An arginine stood out in this binding site, a positive charge among loops and largely hydrophobic helix faces. It belonged to the target, an NAD(P)-binding domain-containing protein from Fungi incertae sedis, and the binder facing it was a nanobody.

Target sequence: MRVLVIGGSGRIGQRVVKQLLGRGIEVRAIVRVTSSLPDTVSSDPKLAVVQASLLDMTVDDLATHVQDCDAVVCTLGHNMDYKNIPLLGIWASPRDLVTRATKMICDAIIKVKPVTPIRFVLLNTVGVMNPDGTDRHIRGKLENGLVTFMKTTVPPYADSVRSAEYISQQVGTNQTQWLEWSVVRPDGFIDGEVSEYTIEDSIRHPFYEAEKVTMSNIAHFMCELIESPAIWEKWKFKMPIIFDTNQPLKK

Starting nanobody: QVQLQESGGGLVQAGGSLRLSCAASGSNFIVLIFGWYRQAPGKEREFVAGIALDGRTLYADSVKGRFTISRDNDTVYLQMNSLKPEDTAVYYCAALVGDVDYGDSISSYWGQGTQVTVSS

Predicted starting complex, target first:
């Protein structure tokens, strides 16, 4: 089994790479800078590093890296440039980074036409609503208005929304011969080890009553989606919510 | 981890004013959106005001023209003028936070709340 990881230099991505290698899974990581991966994983013979900027690749280039993989994990996020905060915006990466990456990954898989469908796992956020609207009543009118404010004022949030809408609405189940997907939606990230976590179809409370999850638990579930046929069958074509089990629930 | 601490609540007569403050503390964070919410006894929590990093604001209709949200770095303020008994509630600070070193996570945090009581 080989997994392509995009965003492997980020906090969640580093944990995904480490856990995949620890499971005996071969990993190909596309990173902009080869030294961006931790020393604890960089010498593993199961890790292959491709130095490239995803934004400079063509779909054909990406397809060459996808063709021998069984799964793709995307944990890309936006970098901040806090030195320019007041007047110039703080985001160093393009506003559509994750959406563009999502489209490129899907297009590359479809171009490869793999004999067995490739599993695509996308990291997203609990702040993104269910595309079918099933959670609107839980989120309420106020949160729905806040979502509009966030889309215009927080570019990474808008990008997360657009990437999830693209994969769920435009890709959907139209390419199941070659491509299966799942979108993982954690809430607040915290440091910590793998522990007990819960997976749900939808939020239990409005996002302003946030639930926390360790980054190691997020990575663990993403690895379970890739390795376990039963877990994949349950969550393919869905957008599971993840949170740590032992948190106080808001009433 | 980010912590939010509200202050400035209290008892005030109708027509009076109060200024709430909320300070965010922690390491390697930036607050993208600050918000104020309130919850009166027996009622659901409701949005009051929000301010984005670029200075854009949003207000609930019930407080427009009376309340002003502002921010200075990691502190958000709510100036409440022309207070009415129906403004009586616990006021909560909320923050949508990004990580300075890794912009791939956006998390929400809440304060413990501060009581505002408006007597007639």
């Amino acid at each position: 089994m080989r997994v392509l990881v995009i965003g492997g230099s980020g906090r969640i991505g580093q944990r995904v790479v480490k856990q995949l290698l620890g499971r005996g899974i071969e990993v190909r990581a596309i990173v902009r800078v080869t030294s961006s991966l931790p020393d604890t994983v960089s010498s593993d013979p199961k890790l292959a590093v491709v130095q490239a900027s995803l934004l400079d690749m063509t779909v054909d280039d990406l397809a060459t890296h996808v063709q021998d993989c069984d799964a793709v994990v995307c944990t890309l996020g936006h970098n901040m440039d806090y030195k320019n905060i007041p007047l110039l915006g703080i985001w160093a990466s393009p506003r559509d980074l994750v959406t563009r990456a999502t489209k490129m990954i899907c297009d590359a898989i479809i171009k490869v036409k793999p004999v067995t469908p490739i599993r695509f796992v996308l990291l997203n956020t609990v702040g993104v609503m269910n595309p079918d609207g099933t959670d609107r009543h839980i989120r309420g009118k106020l949160e729905n208005g806040l979502v509009t404010f966030m889309k215009t004022t927080v570019p990474p949030y808008a990008d997360s929304v657009r990437s999830a809408e693209y994969i769920s609405q435009q890709v959907g189940t139209n390419q199941t011969q070659w491509l299966e997907w799942s979108v993982v939606r954690p809430d607040g990230f915290i440091d910590g080890e793998v522990s007990e976590y819960t997976i749900e179809d939808s939020i239990r409370h409005p996002f302003y009553e946030a639930e926390k999850v360790t980054m190691s638990n997020i990575a663990h579930f993403m690895c379970e989606l890739i390795e376990s046929p039963a877990i994949w069958e349950k969550w393919k074509f869905k957008m599971p919510i993840i949170f740590d089990t032992n948190q106080p629930l808001k009433k | 981890q980010v912590q939010l601490q509200e202050s400035g609540g209290g008892l005030v007569q109708a027509g009076g004013s109060l200024r709430l403050s909320c300070a965010a503390s922690g390491s390697n964070f930036i607050v993208l959106i600050f918000g104020w919410y309130r919850q009166a006894p027996g009622k659901e929590r409701e949005f009051v005001a929000g301010i984005a990093l670029d200075g854009r604001t949003l207000y609930a209709d019930s407080v427009k023209g009376r309340f002003t949200i502002s921010r200075d770095n990691d502190t958000v303020y709510l100036q409440m003028n022309s207070l009415k008994p129906e403004d009586t509630a616990v006021y909560y600070c909320a923050a949508l936070v990004g990580d300075v070193d890794y912009g791939d996570s956006i998390s929400s945090y809440w304060g413990q709340g501060t009581q505002v009581t408006v007597s007639s």

All structures and binding changes here were computed, not observed in an experiment. Residues are numbered sequentially along each chain, not by an antibody scheme. Each candidate was made from the best design so far, called the template, and compared with it.

## Candidate 1: L58N and S105Y

The binder's L58, in CDR2, rested on the target's F149, while S105, in CDR3, hydrogen-bonded to the site's arginine, R11, and touched F189. Introduced into this binder, L58N and S105Y were a predicted setback for binding. No reliable pose emerged, so neither substitution could be singled out, and the starting design remained the template.

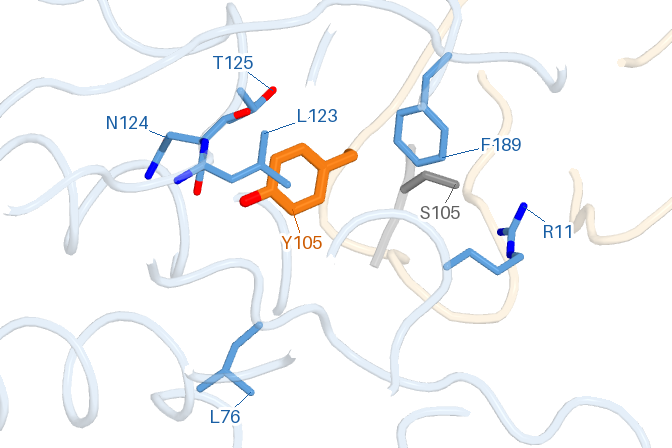
S105Y near the target's R11, T125 and F189, with the old side chain gray, the new one orange and target residues blue. Here and below, any dashes link polar atoms that lie close in one sampled model; some don't hold up in repeat predictions, and the text doesn't count them.

## Candidate 2: L32Q, A52I and D99F

L32 in CDR1 lay against the target's W91 and V154, A52 in CDR2 met F149 and T153, and D99 in CDR3 formed a salt bridge with R11. From what the model said, these substitutions likely diminished binding greatly, and they were dropped. The binder could not be placed with confidence. Added polarity at 32, crowding at 52 and the missing charge at 99 were all plausible causes.

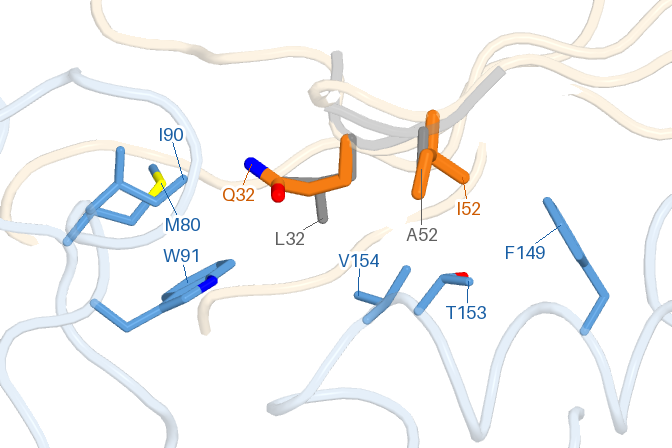
L32Q and A52I beside the target's W91, F149, T153 and V154.

## Candidate 3: S108G

S108, late in CDR3, made a backbone hydrogen bond to the target's K212. Introducing S108G raised the predicted affinity, and this candidate became the template.

The glycine only grazed the target's F207 to A210 loop, and the binder's W110 lost its hydrogen bond to Y208. Elsewhere, the binder's I33 reached L146 and D101 gained a salt bridge with R11. Glycine allows backbone shapes that other residues resist, so it may have let CDR3 settle more comfortably.

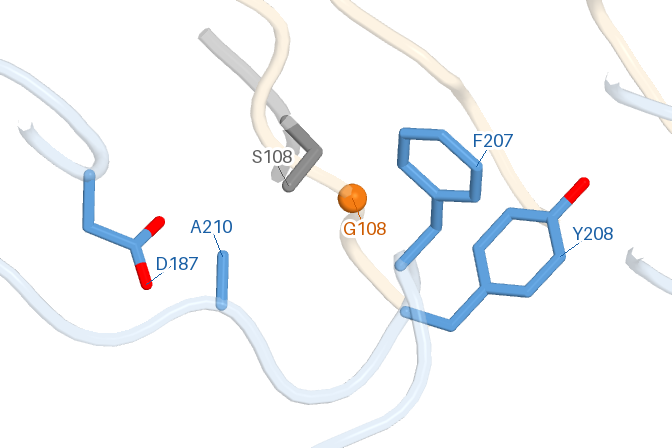
S108G beside the target's F207, Y208 and A210.

## Candidate 4: R56N

R56 in CDR2 leaned on the target's F149, T152 and T153 and hydrogen-bonded to the T152 backbone. With R56N, predicted binding came out about equal to the template's, and the arginine stayed. Asparagine still touched F149 and T153, suggesting that the lost bond to T152 was worth little.

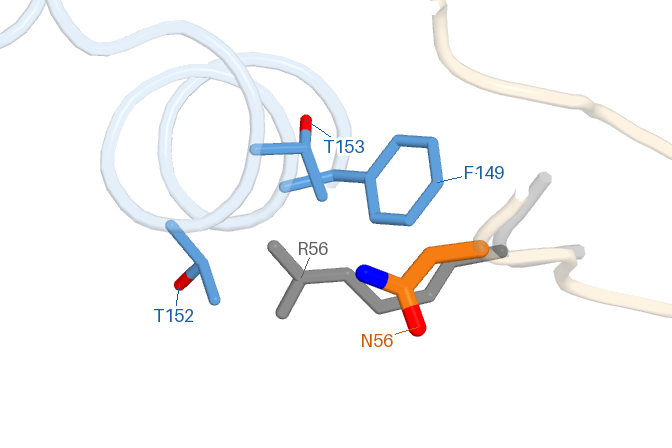
R56N with the target's F149, T152 and T153.

## Candidate 5: D101E and G103V

In CDR3, D101 formed a salt bridge with the target's R11, and G103 shared a backbone hydrogen bond with H78. Together, D101E and G103V were predicted to be favorable for binding, and both entered the template.

The longer glutamate kept the salt bridge, packed against G10 and R11, and hydrogen-bonded to the R11 backbone. Valine preserved the H78 bond while contacting H78, W91 and P156. The binder's L53 also replaced L32 against W91. Each substitution seemingly added contact while keeping an existing anchor, though their shares could not be separated.

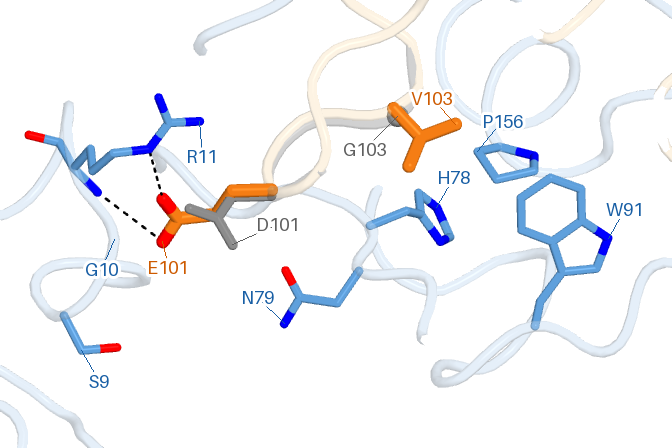
D101E and G103V among the target's G10, R11, H78, W91 and P156.

## Candidate 6: N28S and G55A

N28 in CDR1 just brushed the target's R11, and G55 in CDR2 had no lasting target contact. In this binder, N28S with G55A was a neutral change for predicted binding and was not kept. Neither new residue engaged the target steadily, as might be expected at the interface's fringe.

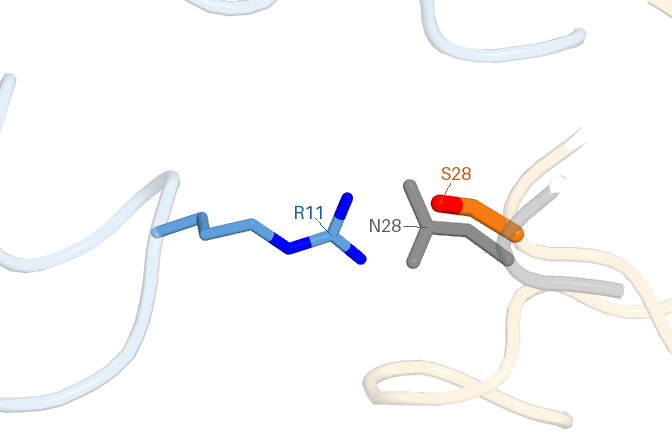
N28S and the target's R11.

## Candidate 7: G50M, D104Q and Y109S

G50 in CDR2 scarcely reached the target's F149. In CDR3, D104 touched and hydrogen-bonded to T125 and S160, while Y109 hydrogen-bonded to K212. According to the model, G50M, D104Q and Y109S likely enhanced binding by a large margin, giving a new template.

Methionine packed against L146 and F149, apparently filling space that glycine had left empty. Glutamine hydrogen-bonded to the backbone of L76 and H78 and lay against G77, H78, P156 and S160. Unlike aspartate, its amide can donate hydrogen bonds and buries no charge. Serine merely skimmed Y208, while the binder's Y37 gained a hydrogen bond to Y208 and I106 bonded through its backbone to T125. The credit belonged to the set as a whole.

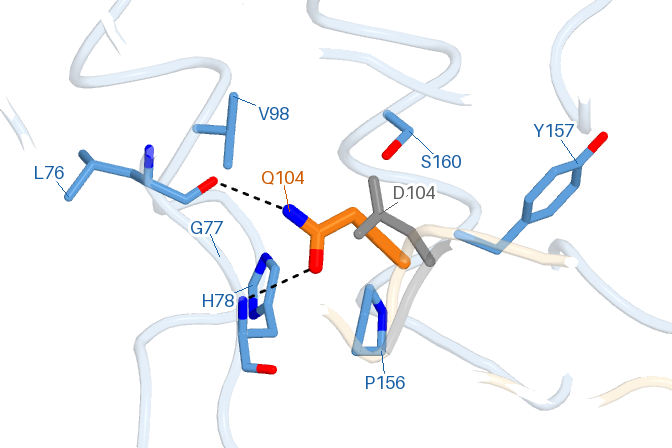
D104Q among the target's L76, G77, H78, P156 and S160.

## Candidate 8: I106K

Besides its backbone bond to the target's T125, I106 in CDR3 nestled against Y157 and F207. Introducing I106K lowered the predicted affinity, so isoleucine stayed. Lysine touched both rings and M150, but the T125 bond disappeared, and the binder's L96 parted from L146 and Y208. A long, flexible side chain may have held the loop less precisely than branched isoleucine.

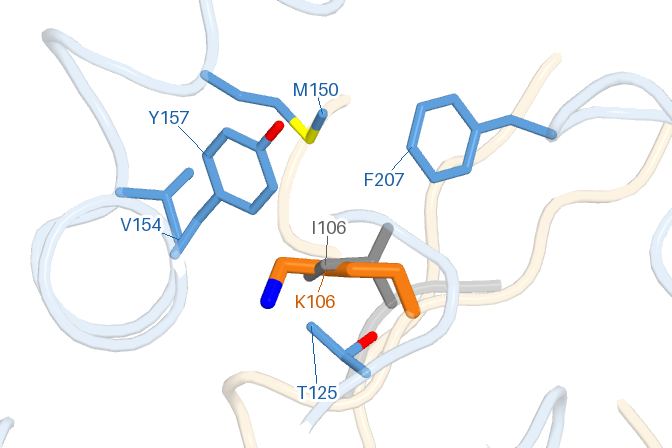
I106K with the target's T125, M150, Y157 and F207.

## Candidate 9: E101G and G108S

E101 held the target's R11 through a salt bridge, a hydrogen bond and packing. G108 by now shared backbone hydrogen bonds with F207 and A210. With E101G and G108S, predicted binding came out far weaker than for the template, and both were discarded.

Glycine at 101 hardly contacted R11. Serine hydrogen-bonded to the backbone of Y208, E209 and A210, but the binder's Y37 lost its bond to Y208. Glycine had already outperformed serine at 108, so both the reversal and the lost salt bridge probably contributed.

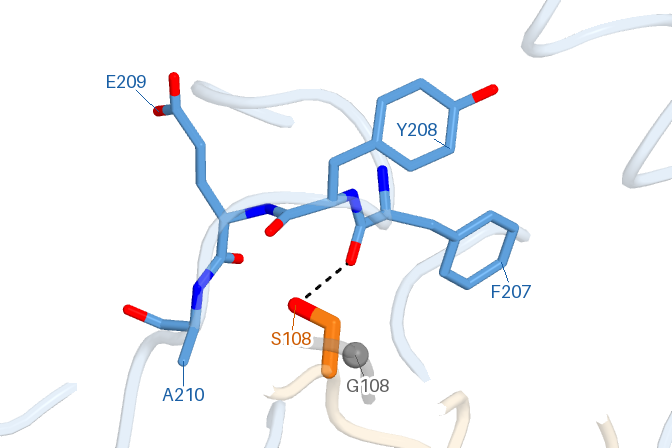
G108S along the target's F207, Y208, E209 and A210.

## Candidate 10: I33F, A52I and D99T

I33 in CDR1 sat on the target's L146, F149 and M150. A52 touched F149 and T153, and D99 paired with R11 while contacting F189. The combination of I33F, A52I and D99T was predicted to be strongly unfavorable for binding and was set aside.

Phenylalanine traded L146 for V154, isoleucine lost T153, and threonine kept F189 without the salt bridge. Like candidate 2, this one enlarged residue 52 and removed the acid at 99. Either could have been costly, but neither was tested alone.

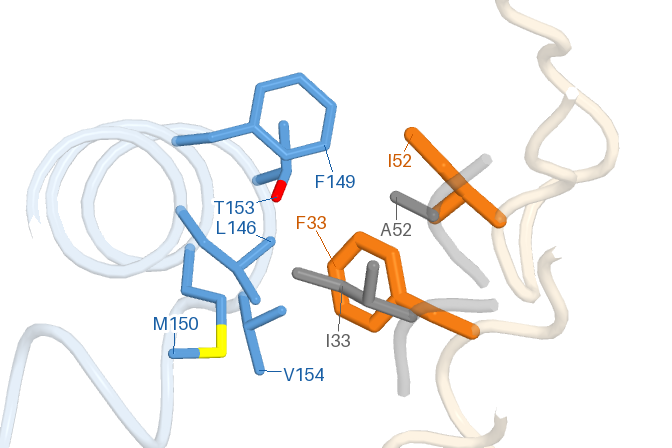
I33F and A52I against the target's L146, F149, M150, T153 and V154.

## Candidate 11: I106M

I106 contacted the target's Y157 and F207, with its backbone bonded to T125. Placed in the template, I106M was a setback for computed binding and was not retained. Methionine kept the aromatic contacts but, like lysine, lost the T125 bond and L96's contacts with L146 and Y208. Because methionine is uncharged, isoleucine's branched shape seemed the better explanation for both results.

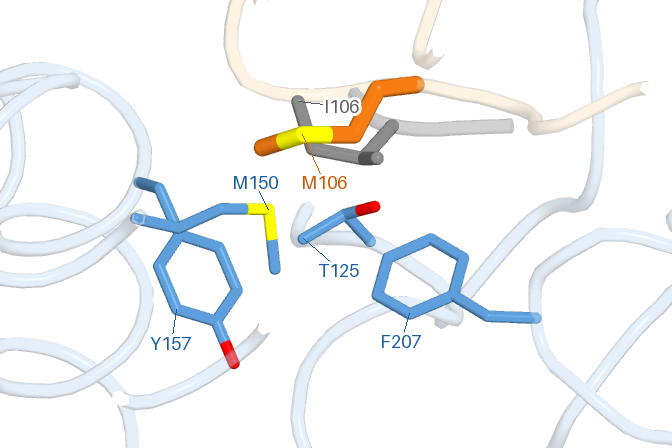
I106M with the target's T125, Y157 and F207.

## Candidate 12: N28Y, L32W and R56L

N28 lay at the edge of the target's R11, L32 touched W91 and V154, and R56 met T153 and bonded to the T152 backbone. The model indicated that N28Y, L32W and R56L likely diminished binding sharply, leaving the template unchanged.

Tyrosine stayed peripheral, and leucine touched F149 and T153 without the T152 bond. Tryptophan extended to I90 and P156, but the binder's V103 lost W91 and L53 lost M80. Since positions 28 and 56 had tolerated other changes, crowding by tryptophan was the leading suspect, though unproven.

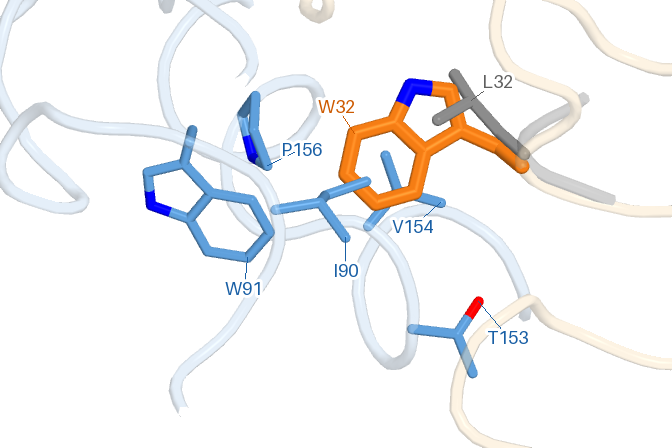
L32W among the target's I90, W91, V154 and P156.

## Candidate 13: N28E, I33P and V103P

N28 grazed the target's R11, and I33 covered L146, F149 and M150. V103 bonded to the H78 backbone and touched H78, N79, W91 and P156. Introducing N28E, I33P and V103P reduced the expected affinity, and none was carried forward.

Glutamate found no steady partner, and P33 touched only F149 and V154. Proline has no backbone NH to donate, which probably explained why the H78 bond vanished at 103. The neighboring Q104 lost its H78 bond too, though either proline could have caused the decline.

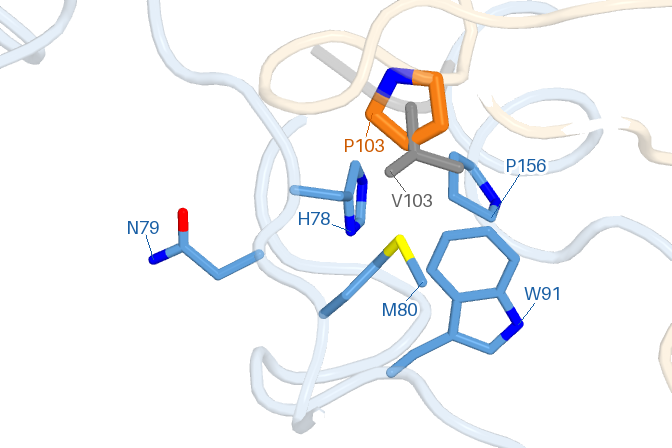
V103P beside the target's H78, N79, W91 and P156.

## Candidate 14: S109G

S109 in CDR3 made only glancing contact with the target's Y208. With S109G, modelled binding came out level with the template, which kept its serine. Glycine was equally detached, so the hydroxyl apparently contributed little.

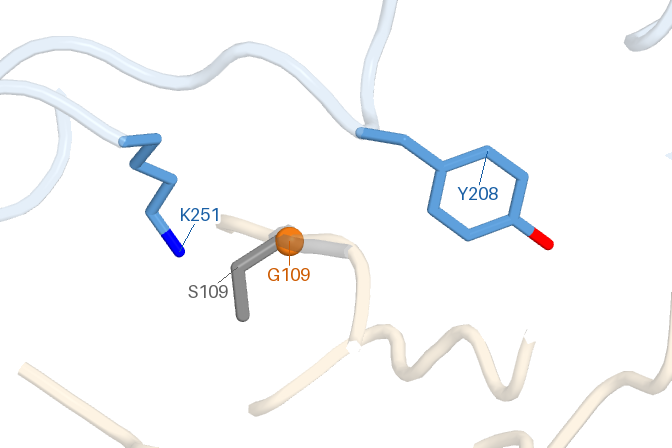
S109G near the target's Y208 and K251.

## Candidate 15: N28L and I33V

N28 was barely within reach of the target's R11, whereas I33 packed against L146, F149 and M150. N28L with I33V was predicted to be neutral for binding and was not adopted. Leucine remained peripheral, and valine retained only F149. The binder's I106 picked up M150 and L58 regained F149, perhaps compensating for the smaller side chain.

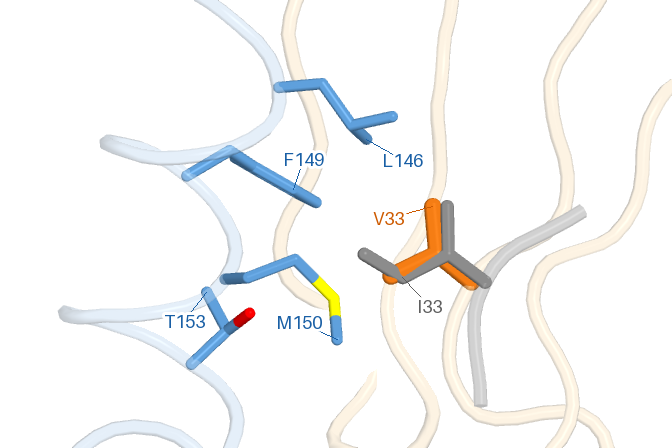
I33V facing the target's L146, F149 and M150.

## Candidate 16: L96F

L96, early in CDR3, lay among the target's L146, M150, F207 and Y208. Introduced into this binder, L96F was a neutral change in the prediction, so leucine remained. Phenylalanine kept L146 and Y208, while the binder's I106 took up M150. The hydrophobic patch seemed to accept either residue, with no reward for extra bulk.

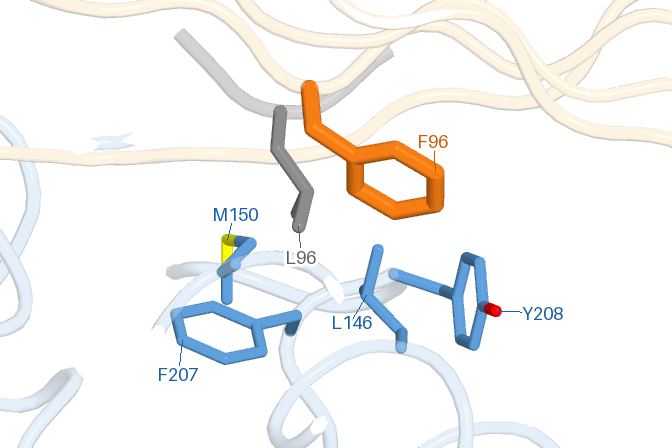
L96F among the target's L146, M150, F207 and Y208.

## The resulting design

The best design was candidate 7, carrying G50M, D101E, G103V, D104Q, S108G and Y109S. It had a confidently modelled interface and was predicted to bind far better than the starting nanobody.

Final sequence: QVQLQESGGGLVQAGGSLRLSCAASGSNFIVLIFGWYRQAPGKEREFVAMIALDGRTLYADSVKGRFTISRDNDTVYLQMNSLKPEDTAVYYCAALVGDVEYVQSISGSWGQGTQVTVSS

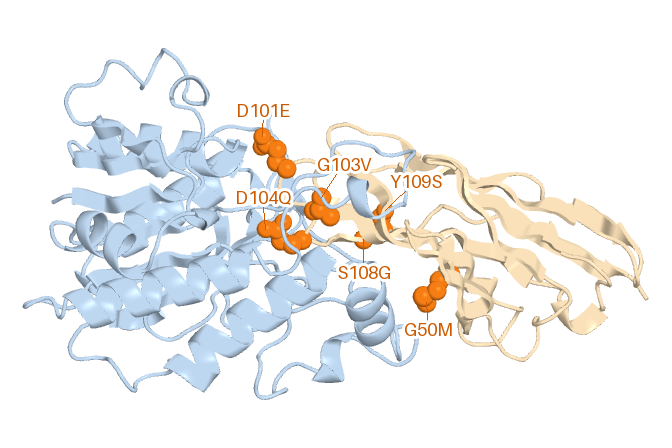
The final complex, with the target pale blue, the binder pale orange and side chains that differ from the start as orange spheres.

## What this target wants

The predictions favored a binder anchored by CDR3. Acids at 99 and 101 met the target's R11, with Y102 lying against I12, L76 and F189. Valine at 103 and glutamine at 104 combined packing with hydrogen bonds to the target backbone around H78. The clearest preferences, from single substitutions, were isoleucine at 106, beside Y157 and F207, and glycine over serine at 108.

The target's L146, F149 and M150 were best matched in the models by hydrophobic side chains: isoleucine or valine at 33, methionine at 50, and leucine or phenylalanine at 96. Binder positions 28, 55, 56 and 109 tolerated the modest changes tried.

The predictions argued against long, unbranched residues at 106. Less firmly, because these changes came in groups, they disfavored removing the acids facing R11, enlarging A52, placing tryptophan or glutamine at 32, and putting proline at 33 or 103.